Interviewer: The target is the manganese transport regulator from Aerococcaceae.

Target sequence: MKKSQSQEDYLKFIHEAGHGQYVSNKEIATGLNVAPPSVSEMITKLAQEGLVAYKPYSGAMLTPQGQKLAIELVRKHEIWEYFLEHKLGYTKTEVHELAELLEHATSTDLANRLAAYIQYPEG

Starting binder: HHPTKKEKKEEAAEAAEAGLIEILQQHKKGKLTLKEFSKKLDEAEPIVEKVDDIAVMKLFGIVKMILAVDSGDIKQARKELFKVLAL

The predicted pose of the binder on its target:
Amino acid sequence: MKKSQSQEDYLKFIHEAGHGQYVSNKEIATGLNVAPPSVSEMITKLAQEGLVAYKPYSGAMLTPQGQKLAIELVRKHEIWEYFLEHKLGYTKTEVHELAELLEHATSTDLANRLAAYIQYPEG
Amino acid sequence: HHPTKKEKKEEAAEAAEAGLIEILQQHKKGKLTLKEFSKKLDEAEPIVEKVDDIAVMKLFGIVKMILAVDSGDIKQARKELFKVLAL
């Protein structure tokens, strides 16, 4: 199931900021630099898809399905950072921005095939 | 059942993807020299272009990147990276 780049950014942010708890709409708006009405609209969509649980005044928390997708996105980002640094010789300061671009430009399946080929050290 | 033009394009994309994965697997198993790997990618390129599918083009770019890395040509590998990003 493909998610838009915007949806992926929300899932990853809630995962990283929430630590398994609710993240307020204000925190999401600030962290993603988006308008509060946009946050409310996206959280409604993600809740309808079963990816977040919304609680008035507390905000959004990832469901188990949403957490699975967020973990996959984080892993895809880490695979690209590893490849960029260890195979293409980019510096640690260079790899984060490039990996973000590749994370959104490539499928999880493509990243997994790359990981298998380069024998990415799985944690 | 007669496949539509869209279904034929999807089948061609799936076949091209499968071909690229097979080339990569043969190389990973040590069954191809770098010259043979390069030749197989040269042969695949017009097929990838004709299929004109974004996912296939990205996979092709990744496989070309791997060839460049294994050939020690990091400048070429970085060029292939930016081609993938431009898709």

Designer: All structures and binding effects here are computed rather than measured.

Interviewer: What does I21L do in the binder's first helix?

Designer: This mutant is predicted to bind more tightly and becomes the reference, the design that edits are added to and compared with. Both isoleucine and leucine rest against target Arg113. Leucine branches farther from the backbone, so it may fit that arginine better or simply suit the helix.

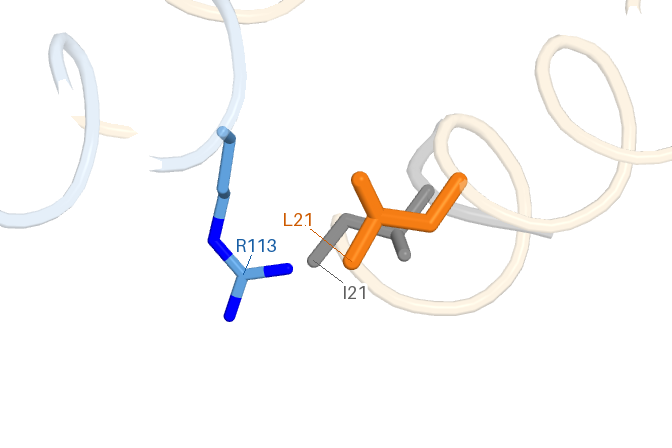
I21L beside target Arg113, with the old side chain gray, the new one orange and the target residue blue. These views use one predicted model apiece and draw its polar contacts as dashes; the text goes by what most predictions agree on, which may be fewer bonds.

Interviewer: What about E17V, in the same helix?

Designer: It is predicted to bind more weakly, so the binder keeps Glu17. The glutamate lies near another negative charge, target Asp109, while valine makes no lasting target contact and binder Lys58 settles against target Ala105. Those changes don't explain the loss, though valine's low helix propensity might.

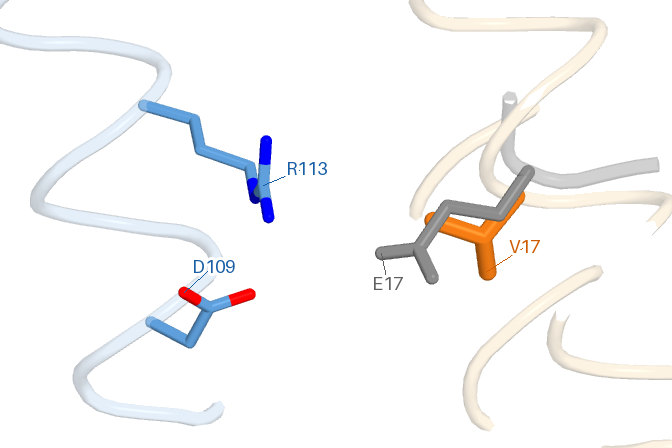
E17V with target Asp109 and Arg113.

Interviewer: How does K58Y fare in the third helix?

Designer: Predicted binding is about the same, and Lys58 stays. The lysine hydrogen-bonds to the backbone of target Ala105. Tyrosine instead bonds to the target's Leu102 backbone and Thr106, and lies against its Leu102, Ala105 and Leu110. A richer set of contacts need not mean a better design.

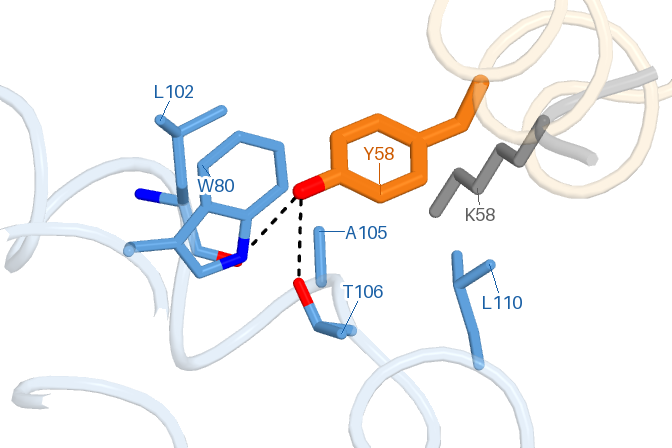
K58Y among target Trp80, Leu102, Ala105, Thr106 and Leu110.

Interviewer: And M65F, farther along that helix?

Designer: That mutant is predicted to bind far more weakly than the reference. Binder Met65 leans on target Phe83, whereas the mutant cannot be placed reliably on the target. A flexible methionine may fit a space that a rigid ring cannot, and it is retained.

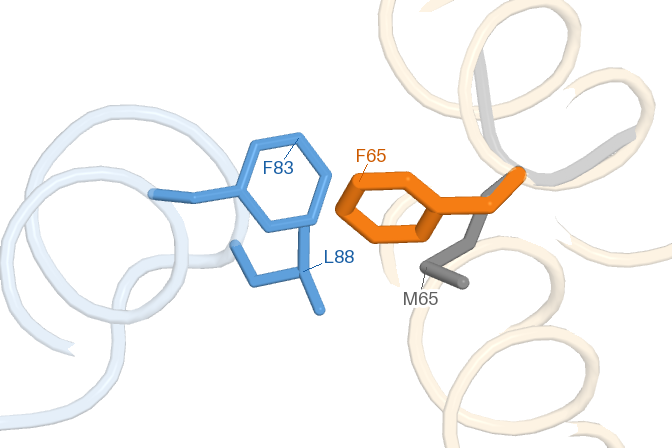
M65F laid onto the reference's pose, with target Phe83 and Leu88.

Interviewer: What happens with L81I in the fourth helix?

Designer: Much weaker binding is predicted, so Leu81 remains. This binder leucine nestles among target Leu84, Leu88, Tyr90 and Leu102; with isoleucine, the arrangement of the complex becomes uncertain. The two side chains are alike in size and both hydrophobic, which suggests that this patch is sensitive to where the chain branches.

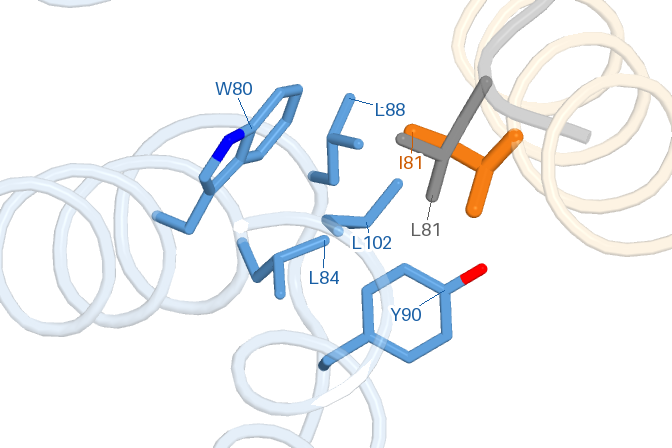
L81I with target Trp80, Leu84, Leu88, Tyr90 and Leu102.

Interviewer: How about R78I, a turn earlier?

Designer: It is predicted to bind far more weakly and is dropped. Binder Arg78 hydrogen-bonds to the backbone of target Leu88 and Gly89, where a helix gives way to a loop, and lies along target Tyr90. The mutant has no dependable model, but an isoleucine side chain cannot donate those bonds, which probably matters.

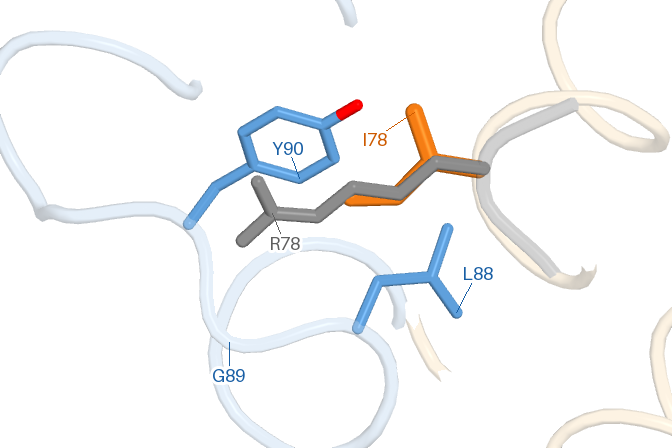
R78I laid onto the reference's pose, with target Leu88, Gly89 and Tyr90.

Interviewer: Back in the third helix, what does I66V do?

Designer: The mutant is predicted to bind more weakly, leaving Ile66 in place. Either side chain touches target Tyr117. Valine is a carbon shorter, so it may fill the space beside that ring less completely.

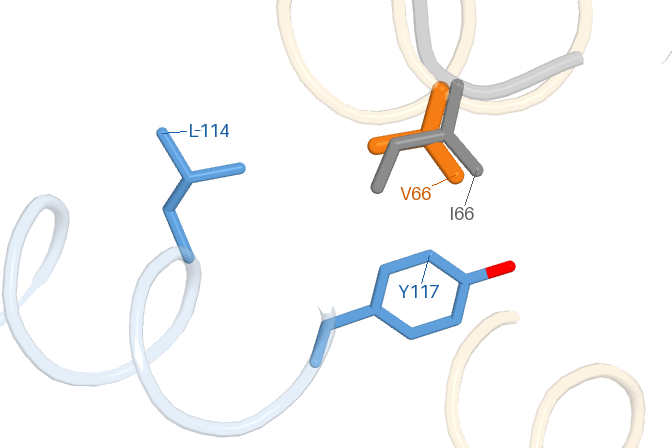
I66V near target Leu114 and Tyr117.

Interviewer: What is the result for R78Y?

Designer: It is predicted to bind much more weakly, and Arg78 stays. No trustworthy placement emerges, so the new contacts are unknown. With isoleucine and tyrosine both faring poorly, I infer that the target backbone at Leu88 and Gly89 favors arginine's reach, positive charge and hydrogen-bond donors.

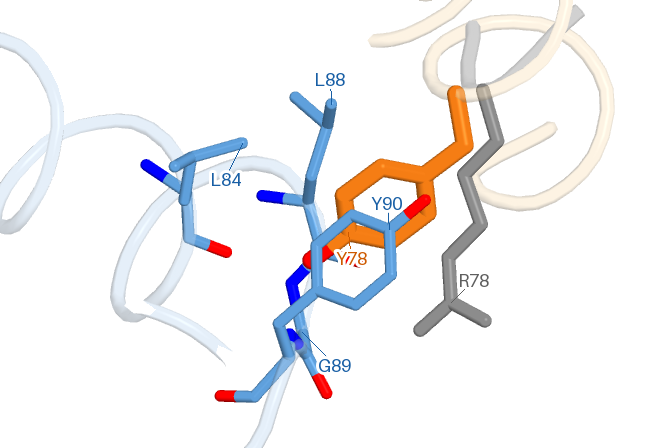
R78Y laid onto the reference's pose, with target Leu84, Leu88, Gly89 and Tyr90.

Interviewer: And for I66F?

Designer: Weaker binding is predicted, so the reference is unchanged. Phenylalanine keeps isoleucine's contact with target Tyr117 and also reaches target Phe83 and Leu114. However, binder Lys28 loses target Tyr117, and binder Leu81 loses target Leu84 and Leu88. The ring may wedge other parts of the interface apart; taken with valine, this suggests isoleucine is about the size that fits.

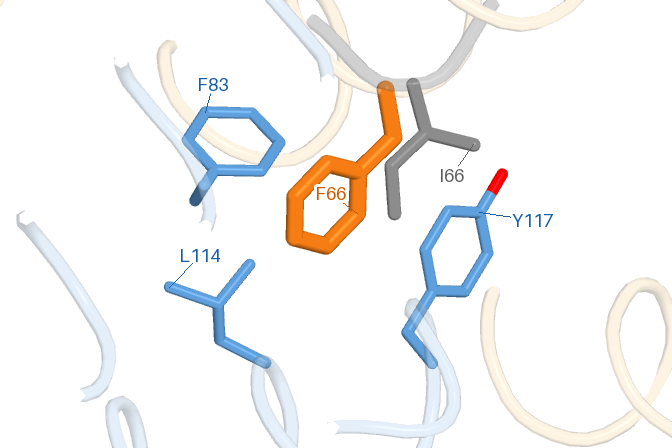
I66F with target Phe83, Leu114 and Tyr117.

Interviewer: What does L24W do in the first helix?

Designer: This mutant is predicted to bind more tightly, making I21L/L24W the reference. Leucine meets only target Tyr117, while tryptophan spreads over target Leu110, Arg113, Leu114 and Tyr117, plausibly burying more surface. Binder Ile66, Asp70 and Arg78 gain packing against target Phe83, Tyr117 and Leu88, respectively. Binder Glu17 is no longer close to target Asp109, and binder His27 loses its hold on target Tyr117.

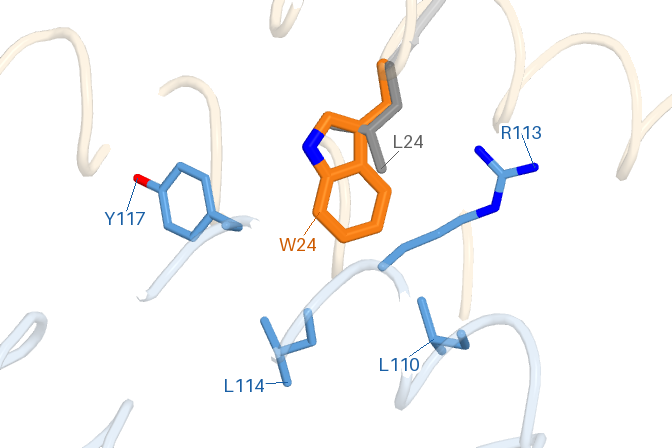
L24W with the old binder laid onto the new pose, beside target Leu110, Arg113, Leu114 and Tyr117.

Interviewer: How does D70I, in the third helix, compare?

Designer: It is predicted to bind more weakly and is not kept. Binder Asp70 both touches and hydrogen-bonds to target Tyr117, whereas isoleucine only grazes it. Binder Ala77 and Arg78 also lose packing against target Leu88. The target's tyrosine hydroxyl probably prefers a polar partner here.

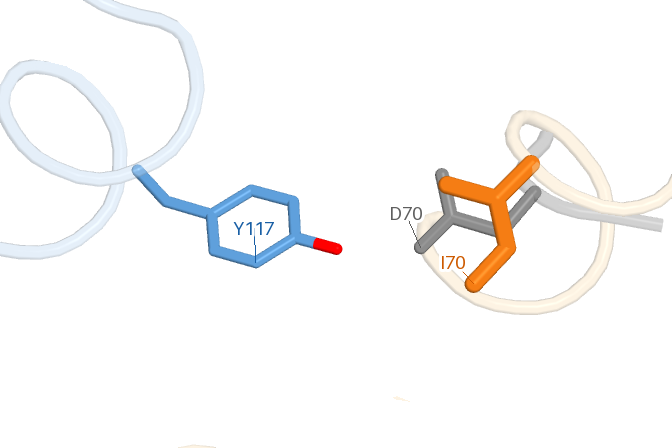
D70I beside target Tyr117.

Interviewer: And D70W at the same position?

Designer: The prediction is far weaker binding, so Asp70 remains. Despite its size, tryptophan hardly meets target Tyr117, and the aspartate's hydrogen bond is gone. Binder His27 regains its bond and packing with that tyrosine, while binder Val69 loses target Lys87. Both replacements remove a hydrogen-bond acceptor, and tryptophan's bulk may add to the cost.

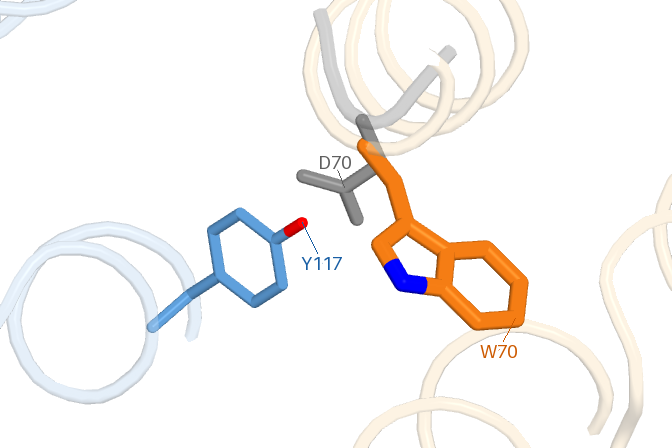
D70W beside target Tyr117.

Interviewer: What about K28I in the first helix?

Designer: It is predicted to bind about as tightly as the reference, which keeps Lys28. In that design the lysine just brushes target Ala116; isoleucine sits against target Tyr117 instead. Neither contact appears to be decisive.

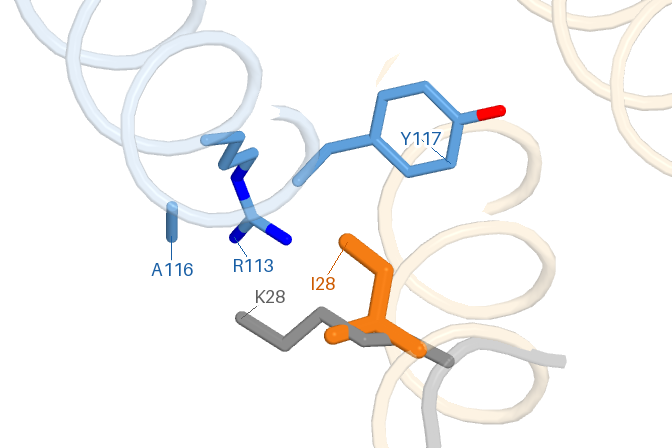
K28I with target Arg113, Ala116 and Tyr117.

Interviewer: What comes of V84Y in the fourth helix?

Designer: The mutant is predicted to bind more tightly, and the reference becomes I21L/L24W/V84Y. Valine scarcely reaches target Leu102. Tyrosine presses against target Trp80 and Leu102 and hydrogen-bonds to the target's Ala105 backbone and Thr106. A ring with a polar tip seems well matched to this hydrophobic patch with a polar edge.

Elsewhere, binder Lys28 and Met65 pick up target Tyr117 and Trp80, respectively, and binder Lys58 bonds to the target's Ala105 backbone. Binder Trp24, Ile66 and Ala77 give up target Leu110, Phe83 and Leu88, in that order.

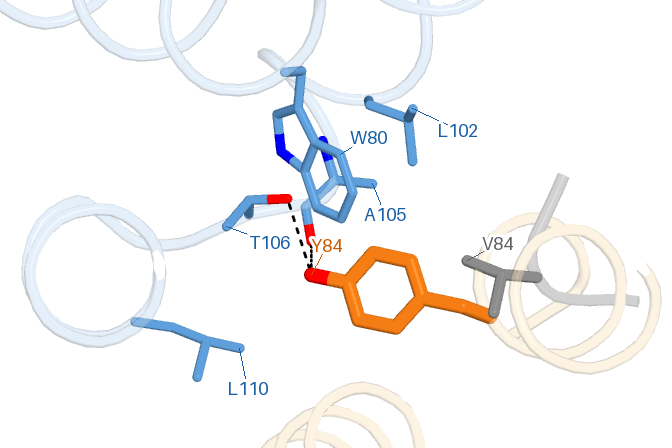
V84Y among target Trp80, Leu102, Ala105, Thr106 and Leu110.

Interviewer: What does Y84K do there?

Designer: It is predicted to bind far more weakly, so Tyr84 is kept. Lysine still touches target Leu102 and bonds to the target's Ala105 backbone, but misses its Trp80 and Thr106. Binder Leu81 also parts from target Leu84 and Tyr90. Reach alone seems insufficient without tyrosine's ring and hydroxyl.

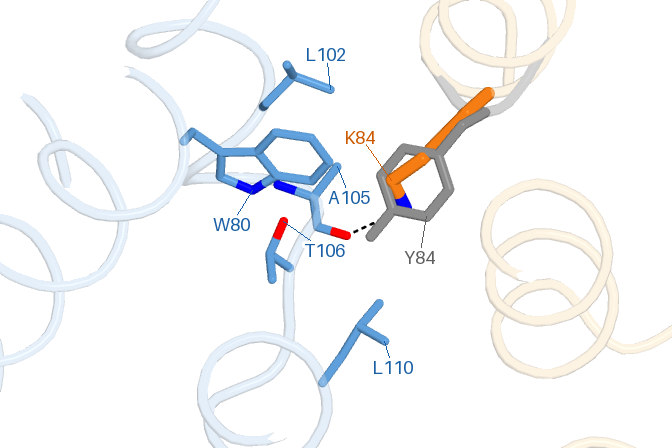
Y84K among target Trp80, Leu102, Ala105, Thr106 and Leu110.

Interviewer: And W24L, which restores the starting residue?

Designer: Predicted binding is essentially unchanged, and Trp24 stays. Here tryptophan contacts target Arg113 and Tyr117, and leucine only the latter. Tryptophan covers less of the target with binder Tyr84 present, which may be why its earlier advantage fades. An edit's value can depend on the rest of the design.

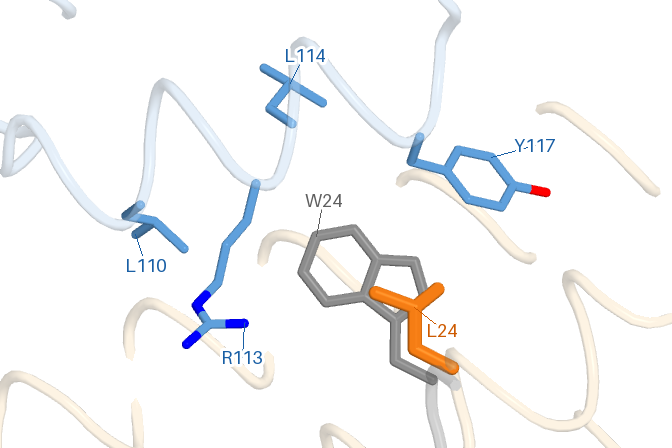
W24L with target Leu110, Arg113, Leu114 and Tyr117.

Interviewer: How does K58L fare in the third helix?

Designer: This mutant is predicted to bind more weakly and is set aside. Binder Lys58 lies against target Ala105 and bonds to its backbone, while leucine only skims target Ala105 and Leu110. Since tyrosine also formed hydrogen bonds and matched lysine in an earlier reference, the position may favor a long side chain with a donor at its tip.

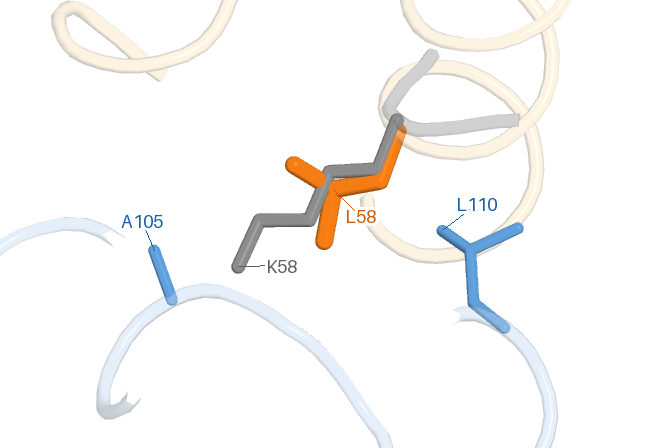
K58L near target Ala105 and Leu110.

Interviewer: Which design is best overall?

Designer: I21L/L24W/V84Y, which is predicted to bind far more tightly than the start, with a confidently modelled interface.

Final binder: HHPTKKEKKEEAAEAAEAGLLEIWQQHKKGKLTLKEFSKKLDEAEPIVEKVDDIAVMKLFGIVKMILAVDSGDIKQARKELFKYLAL

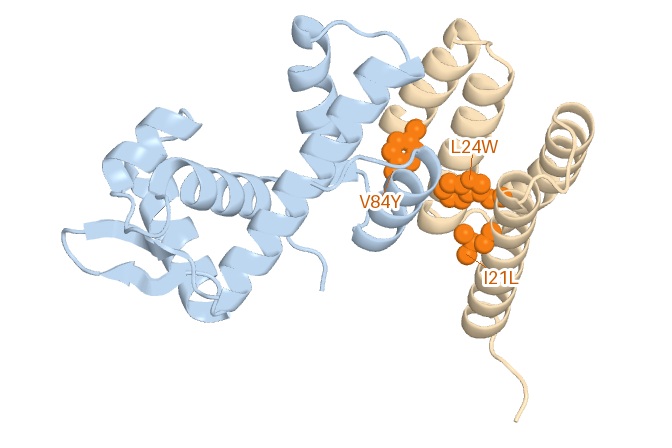
The whole final complex, with the target pale blue, the binder pale orange and the I21L/L24W/V84Y side chains as orange spheres.

Interviewer: So what does this target want from a binder?

Designer: The predictions favor closely fitted hydrophobic side chains, bordered by hydrogen bonds. On the binder's fourth helix, that means Leu81 in the target's leucine-rich and aromatic patch, Arg78 at the backbone of target Leu88 and Gly89, and Tyr84 spanning target Trp80, Leu102, Ala105 and Thr106.

On the third helix, they favor flexible Met65 against target Phe83, medium-sized Ile66 and the acceptor Asp70 at target Tyr117, and a long donor at position 58. On the first, leucine is preferred at 21, tryptophan's benefit at 24 depends on context, and 28 accepts lysine or isoleucine. Binder Ile62, Val69, Ile74, Phe82 and Leu85 complete the hydrophobic face, and His27 bonds to target Tyr117, though no mutant tests them.

The predictions argue against moving the branch point at binder position 81, putting phenylalanine at 65 or 66, using valine at 17 or 66, or placing lysine at 84. They also disfavor tyrosine at 78, and trading the hydrogen bonds at 58, 70 or 78 for hydrophobic bulk.